# Side-chain swaps in a nanobody against orotidine 5'-phosphate decarboxylase

This site asks a binder to cover nonpolar side chains and satisfy exposed backbone while accommodating acidic and basic groups that lie close together. The target is a gammaproteobacterial protein of the orotidine 5'-phosphate decarboxylase / HUMPS family. All structures and outcomes here are computed from models of the interface, not measured.

Target sequence: MSRPLLQLALDHSSLEAAQRDVTQLKDSVDIVEAGTILCLNEGLGAVKALREQCPDKIIVADWKVADAGETLAQQAFGAGANWMTIICAAPLATVEKGRAMAQRCGGEIRIELFG

Starting nanobody: QVQLVESGGGLVQPGGSLRLSCAASGFTGYSYSSYDMGWFRQAPGQGLEAVAAITYDGSKTYYADSVKGRFTISRDNSKNTLYLQMNSLRAEDTAVYYCAAELHPRFSMYPGINYWGQGTLVTVSS

Predicted structure:
């Protein structure tokens, strides 16, 4: 299934820098991605802040999950993400538990082949 | 629109071999050679399992532990085709096999597999 949505990918090292770009561009995009670098630097709060700033956009937690799929999915969707990424090499149980949590929260797991 | 069509599935005895193919078409903008490709499978009553993956240029591969040494992923970018050679098949390999495509991250798309095939059934039984 293909969906040509327009994404703003935020791989800044600080939330302040990311939010400046979001302010300028959010009305031109369908998806706002809290990138791996941003989330490693700012934690779960980056997802929450972007959800607050963009209540009507698809928010991606680009966490490239390899372990603890249930816990991380719960945190990502609880903070307001619609999508969370899991790498395809993750154990089957990680993917399955992540998908089960996504179903409970109304979110979606996006599988990445190599990250 | 990009379409992925799998073929080569069928009934095979344990210890046998099959070669799956995935024909990719419908590219606009980025070509087949910009996509990382993968094979996934879903056994009855189970979740979707990654089987193997190969980068857009063929330089890197991944295999699930359950298939290492038995399965070989390959691609032919001149034919827009992905392959899975499956040797020493076991009953546990019975599943619907799906081809999947992800625009390689260097080309700045949103993350995750962009396209899925409809699947081809592999049945390994006596």
């Amino acid at each position: 299934m293909s969906r040509p949505l327009l994404q703003l990918a935020l791989d800044h090292s600080s939330l302040e820098a990311a939010q400046r770009d979001v302010t300028q561009l959010k009305d031109s995009v369908d998806i706002v991605e809290a990138g791996t670098i941003l989330c490693l630097n700012e934690g779960l709060g980056a997802v929450k802040a972007l959800r607050e700033q963009c209540p009507d956009k698809i928010i991606v937690a680009d966490w490239k999950v390899a372990d603890a799929g249930e816990t991380l999915a719960q945190q990502a969707f609880g903070a307001g993400a619609n999508w969370m990424t899991i790498i395809c090499a993750a154990p089957l149980a990680t993917v399955e538990k992540g998908r089960a949590m996504a179903q409970r929260c109304g979110g979606e797991i996006r599988i990445e082949l190599f990250g | 629109q990009v379409q992925l069509v799998e073929s080569g599935g069928g009934l095979v005895q344990p210890g046998g071999s099959l070669r799956l193919s995935c024909a990719a078409s419908g590219f606009t903008g980025y070509s087949y050679s910009s996509y990382d490709m993968g094979w996934f499978r879903q056994a009855p009553g189970q979740g979707l399992e990654a089987v193997a993956a190969i980068t857009y240029d063929g330089s890197k591969t991944y295999y699930a532990d359950s298939v290492k040494g038995r399965f070989t992923i390959s691609r032919d970018n001149s034919k827009n085709t992905l392959y899975l050679q499956m040797n020493s098949l076991r009953a546990e390999d019975t599943a619907v096999y799906y081809c999947a495509a992800e625009l390689h991250p260097r080309f700045s798309m949103y993350p995750g597999i962009n396209y899925w095939g409809q699947g081809t059934l592999v049945t390994v039984s006596s």

Numbering is sequential along each chain and follows no antibody scheme. Initially, the binder's framework and its CDR1 and CDR2 loops cover a patch around target Cys88, Leu113 and Phe114, while CDR3 lies along target Arg110 to Leu113 and reaches Trp83. Every swap is made in the binder, and each design is built from and compared with the best design so far.

## Design 1: Met102 and Leu115

Methionine in place of Glu102 and leucine in place of Tyr115, both in CDR3, give a far poorer predicted binder. No reliable pose emerges. Glu102 sits near the like-charged target Glu112 but hydrogen-bonds to the backbone of target Leu113, whereas Tyr115 has no steady contact. Losing that bond may outweigh any relief from repulsion, though neither swap is isolated.

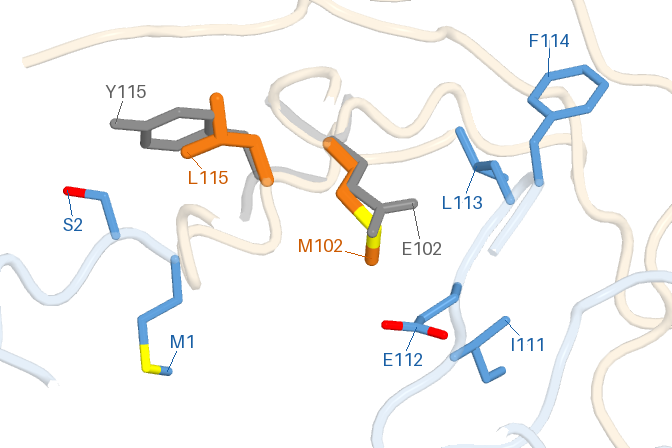
Met102 and Leu115 replace Glu102 and Tyr115 on the earlier pose near target Ile111 to Phe114, with old side chains gray, new ones orange and target residues blue. Dashes in these pictures mark polar contacts in a single prediction; the text goes by what most predictions agree on, which may be fewer bonds.

## Design 2: Tyr29 and Glu114

With tyrosine in place of Gly29 in CDR1 and glutamate in place of Asn114 in CDR3, the design ranks higher. Neither old residue steadily touches the target. Tyr29 now rests against target Pro4, and Glu114 grazes target Arg110. Aromatic rings pair well with proline, although either swap could supply the gain. Both are carried forward.

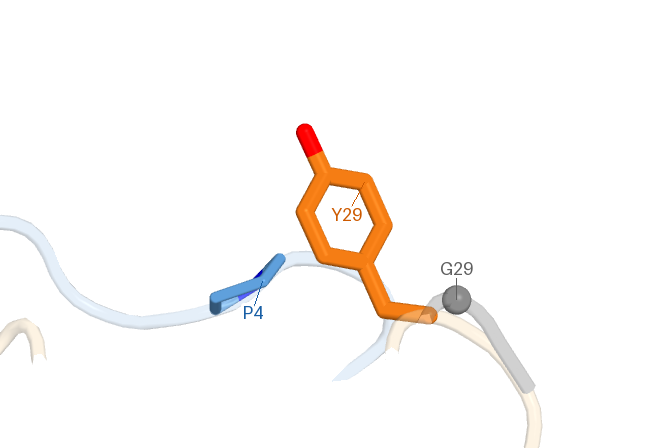
Tyrosine replaces Gly29 beside target Pro4, with the old binder laid onto the new pose.

## Design 3: Met62 and Val102

Methionine in place of Tyr62 in CDR2, together with valine in place of Glu102, is predicted to destabilize the complex greatly. The binder can no longer be placed with confidence. The pair removes a ring covering target Cys88, Ala89 and Phe114 and the carboxylate near the target Leu113 backbone. Either loss could be responsible.

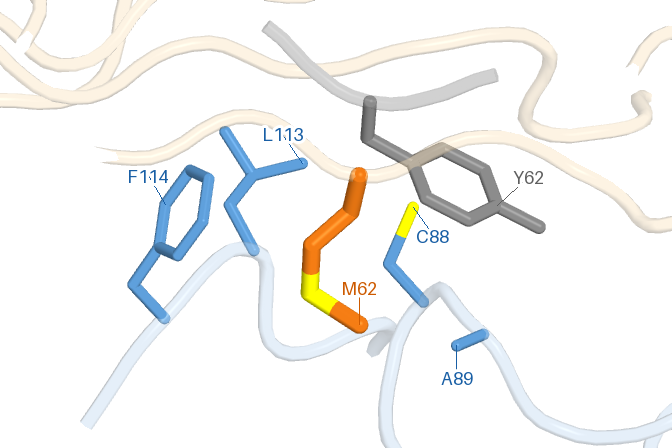
Methionine replaces Tyr62 near target Cys88, Ala89 and Phe114.

## Design 4: Thr29 and Ala112

A design with threonine in place of Tyr29 and alanine in place of Gly112 ranks far lower, and its pose is uncertain. Tyr29 meets target Pro4, while Gly112 in CDR3 skims target Arg110 to Glu112. Since the starting design docks without a ring at position 29, suspicion falls on the alanine.

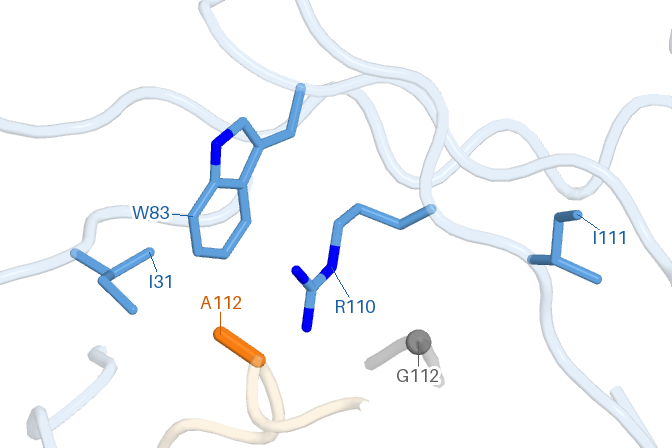
Alanine replaces Gly112 on the earlier pose near target Trp83, Arg110 and Ile111.

## Design 5: Ser55 and Ser61

Serines in place of Thr55 and Thr61 in CDR2 are predicted to be harmless, with no clear gain. Position 55 loosens against target Phe114, position 61 still only brushes it, and binder Tyr62 loses contact with it. This part of the packing appears forgiving. The threonines stay.

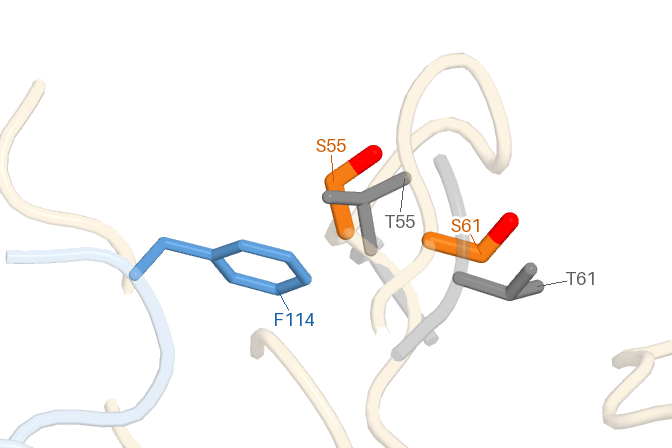
Serines replace Thr55 and Thr61 beside target Phe114.

## Design 6: Trp29 and Arg105

Tryptophan in place of Tyr29 and arginine in place of Pro105 make a better predicted binder. The larger ring extends from target Pro4 over Ser2 and Arg3 and hydrogen-bonds to the Ser2 backbone, while binder Thr28 gains contact with target Met1.

In CDR3, where proline has no steady partner, Arg105 forms salt bridges with target Glu33, Asp62 and Glu112. Its broad, positive guanidinium group suits this acidic cluster, despite target Lys64 nearby. Both swaps plausibly contribute, and both are kept.

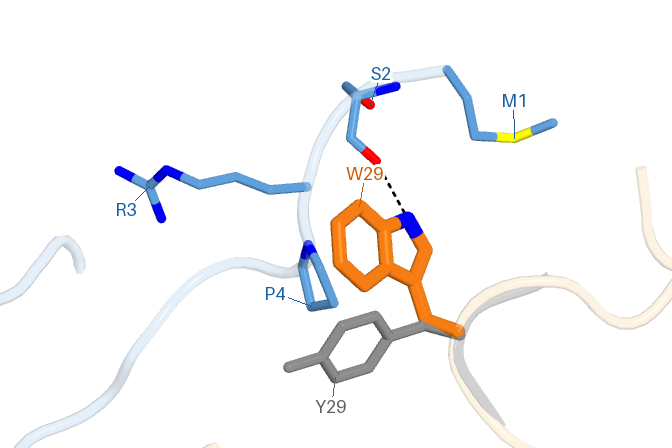
Tryptophan replaces Tyr29 beside target Met1 to Pro4.

## Design 7: Gln29 and Tyr109

Glutamine in place of Trp29, with tyrosine in place of Met109 in CDR3, is expected to hurt. Glutamine gives up the ring's packing and hydrogen bond, and only grazes target Pro4. Tyr109 trades packing on target Leu6 and Gln7, and a backbone bond to Gln7, for glancing contacts. Both probably loosen the hold on the target's N-terminal segment.

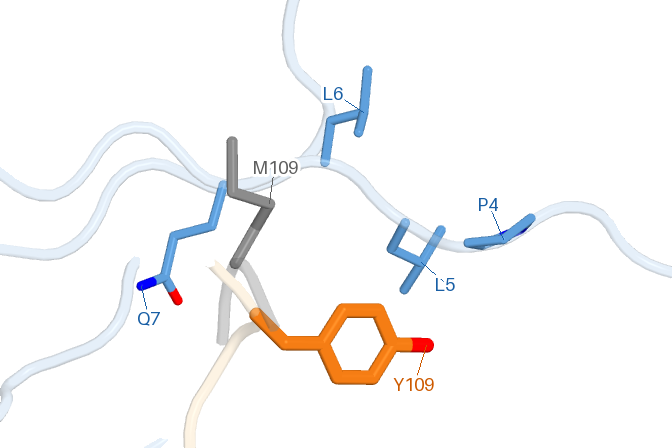
Tyrosine replaces Met109 near target Pro4 to Gln7.

## Design 8: Phe29 and Lys105

With phenylalanine in place of Trp29 and lysine in place of Arg105, the design ranks lower. Phenylalanine covers target Met1 to Pro4, but its ring cannot donate a hydrogen bond. Lysine bonds to the backbone of target Gly115 and remains near target Lys64, but the salt bridges disappear. Neither conservative swap reproduces the original polar contacts, which may explain the decline.

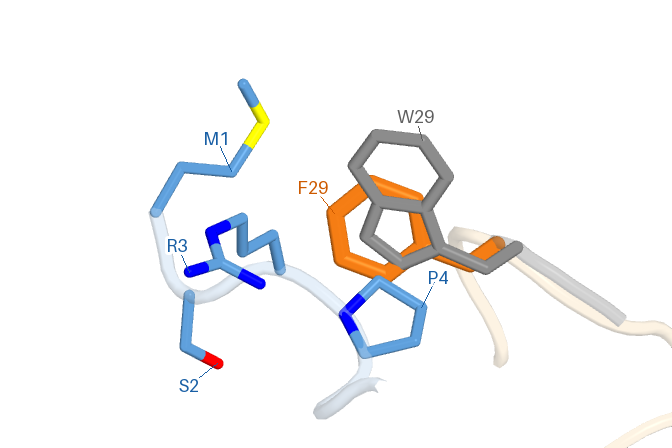
Phenylalanine replaces Trp29 beside target Met1 to Pro4.

## Design 9: Leu36 and His113

Leucine in place of Asp36 in CDR1 and histidine in place of Ile113 in CDR3 are together predicted to be very harmful. No dependable pose remains. In the best design so far, Asp36 touches target Phe114, and Ile113 lies against target Ile111 and Leu113, pairing backbones with the former. Polar histidine may suit that surface poorly, but its effect cannot be separated from leucine's.

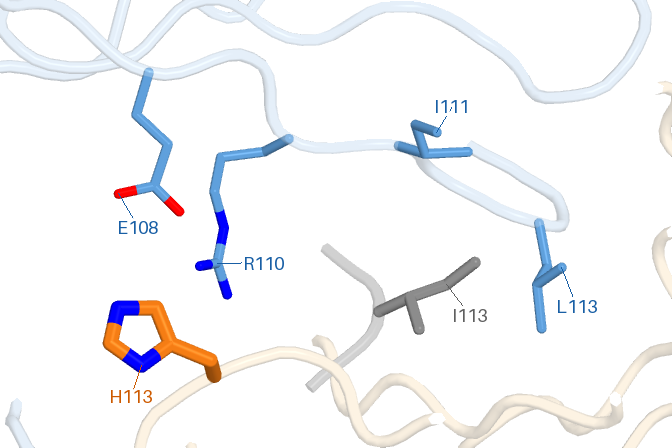
Histidine replaces Ile113 on the earlier pose near target Arg110, Ile111 and Leu113.

## Design 10: Glu112

Glutamate in place of Gly112 gives a far poorer predicted binder. Glycine's light contacts vanish, and no salt bridge forms with target Arg110. Neighboring binder Pro111 also loses its packing on target Thr85 and its backbone bond to Arg110. The loop probably needs glycine's small size or backbone freedom, consistent with the alanine design.

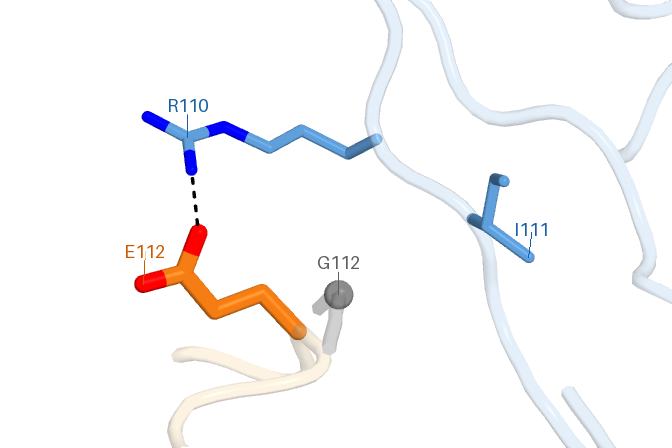
Glutamate replaces Gly112 near target Arg110 and Ile111.

## Design 11: Tyr111

Tyrosine in place of Pro111 in CDR3 is expected to hurt badly. Proline nestles against target Val60, Thr85 and Glu112, whereas tyrosine meets target Glu33 instead. Binder Tyr110 gains a hydrogen bond to target Arg110 but leaves target Leu5, suggesting that the bulky ring displaces the loop.

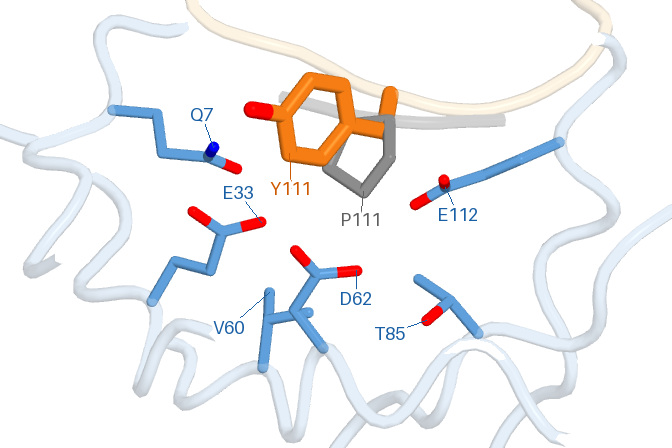
Tyrosine replaces Pro111 among target Glu33, Val60, Thr85 and Glu112.

## Design 12: Leu109 and Ser110

Leucine in place of Met109 and serine in place of Tyr110 are predicted to destabilize the complex. Leucine packs along target Pro4 to Leu6 without the backbone bond to Gln7. Tyr110 spans target Leu5, Gln7, Ile31, Trp83 and Arg110, of which serine retains only Trp83. That lost coverage is a likely cause, though it is not isolated.

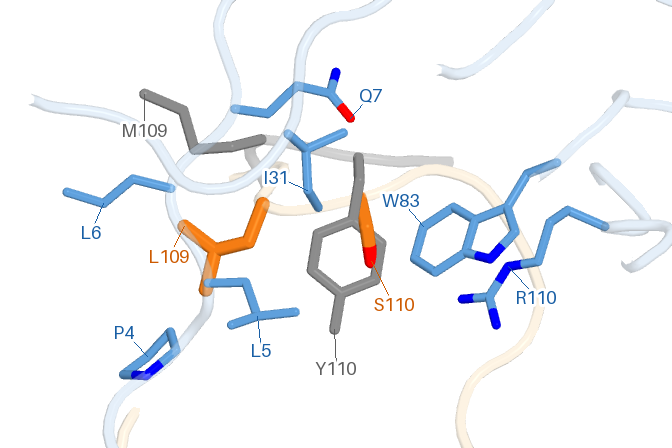
Leucine and serine replace Met109 and Tyr110 near target Leu5, Gln7, Ile31 and Trp83.

## Design 13: Arg60

Arginine in place of Lys60 in CDR2 ranks about the same. Both long, basic side chains lie against target Phe114 and appear interchangeable. Lysine is retained.

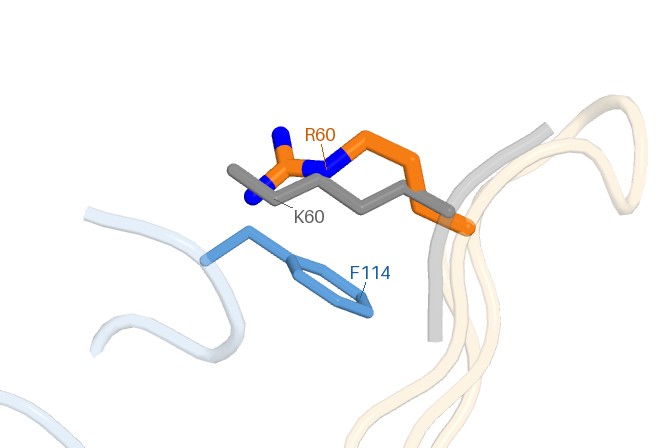
Arginine replaces Lys60 beside target Phe114.

## Design 14: Leu30

Leucine in place of Tyr30 in CDR1 is predicted to be very harmful. Contact with target Pro4 is lost, binder Trp29 loses its bond to target Ser2 and its packing on Arg3, and binder Met109 loses its bond to target Gln7. The tyrosine therefore seems to brace both loops.

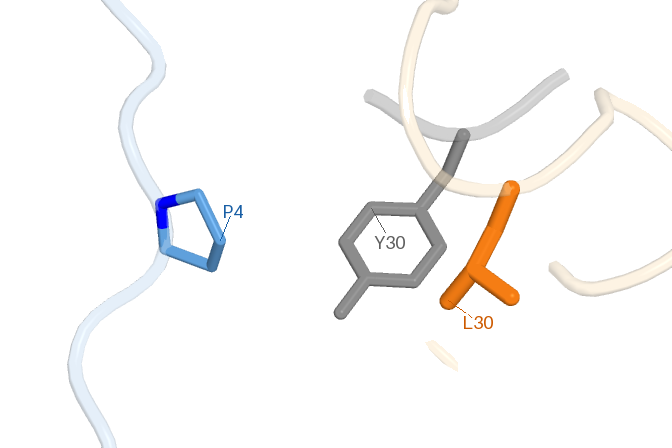
Leucine replaces Tyr30 near target Pro4.

## Design 15: Ile53

With isoleucine in place of Ala53 in CDR2, the design ranks far lower and has no convincing pose. Alanine's methyl group already meets target Leu113 and Phe114, so a larger, branched side chain probably lacks room.

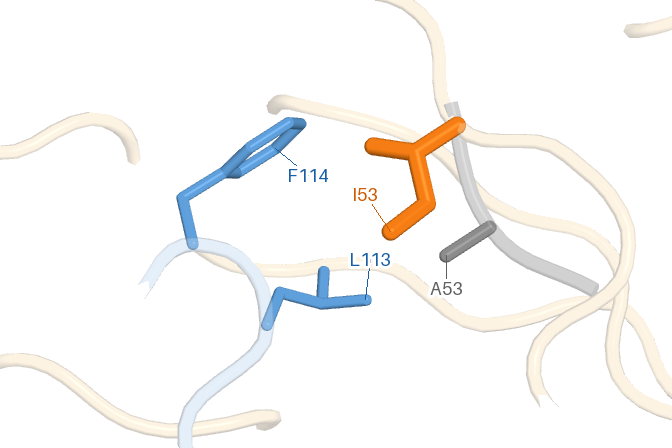
Isoleucine replaces Ala53 near target Leu113 and Phe114.

## Design 16: Leu36

Leucine in place of Asp36, now alone, is predicted to destabilize the complex severely. The pose is again unreliable, so this swap could by itself account for the result with His113. Aspartate's contact with target Phe114 does not explain why a nonpolar replacement fares so poorly.

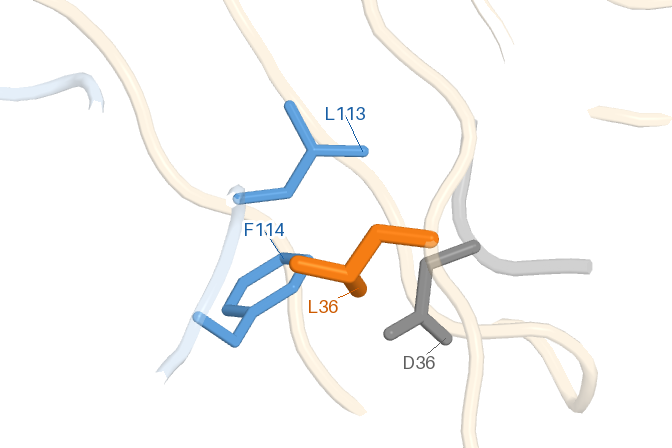
Leucine replaces Asp36 on the earlier pose near target Leu113 and Phe114.

## Design 17: Gly109

Glycine in place of Met109 is expected to help and is kept. It gives up packing on target Leu6 and Gln7 and the backbone bond to Gln7, which it now only brushes. The contacts do not explain the gain, though a more flexible backbone may let CDR3 settle better.

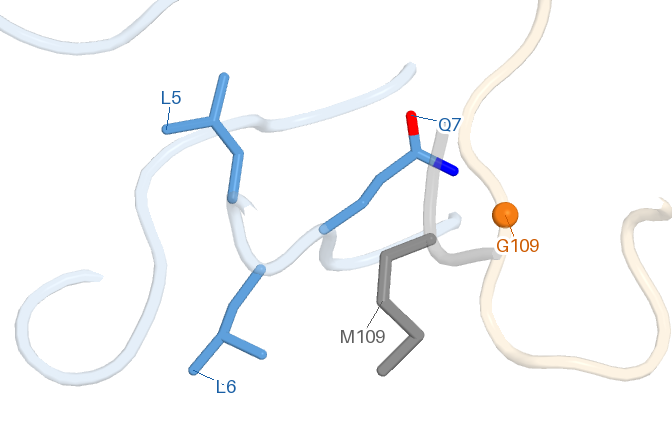
Glycine replaces Met109 near target Leu5, Leu6 and Gln7.

## What the target asks of a binder

Design 17 is the best overall and a far better predicted binder than the start. It carries Trp29, Arg105, Gly109 and Glu114.

Final sequence: QVQLVESGGGLVQPGGSLRLSCAASGFTWYSYSSYDMGWFRQAPGQGLEAVAAITYDGSKTYYADSVKGRFTISRDNSKNTLYLQMNSLRAEDTAVYYCAAELHRRFSGYPGIEYWGQGTLVTVSS

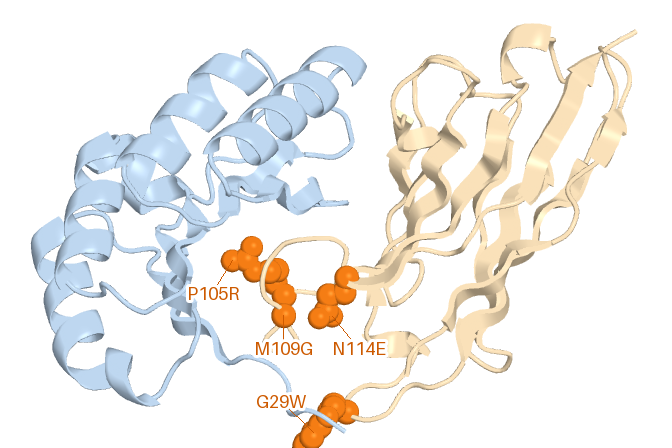
The final complex has the target in pale blue, the binder in pale orange and the side chains that differ from the start as orange spheres.

The predictions favor aromatic rings in CDR1, Trp29 and Tyr30, against the target's N-terminus, and binder Arg105 facing target Glu33, Asp62 and Glu112, although Trp29 and Arg105 are never assessed separately from other swaps. Further along CDR3, they favor glycines at 109 and 112 around a broad Tyr110 and a compact Pro111, with Ile113 pairing with the target strand. Around target Cys88, Leu113 and Phe114, the favored binder keeps a small Ala53, aromatic Phe40 and Tyr62, and acidic Asp36 and Glu102. Binder positions 55, 60 and 61 tolerate conservative swaps.

The predictions argue against added bulk at binder positions 53, 111 and 112, and against leucine at 30 or 36. Nonpolar replacements for Glu102 also look risky, though that evidence comes only from paired swaps.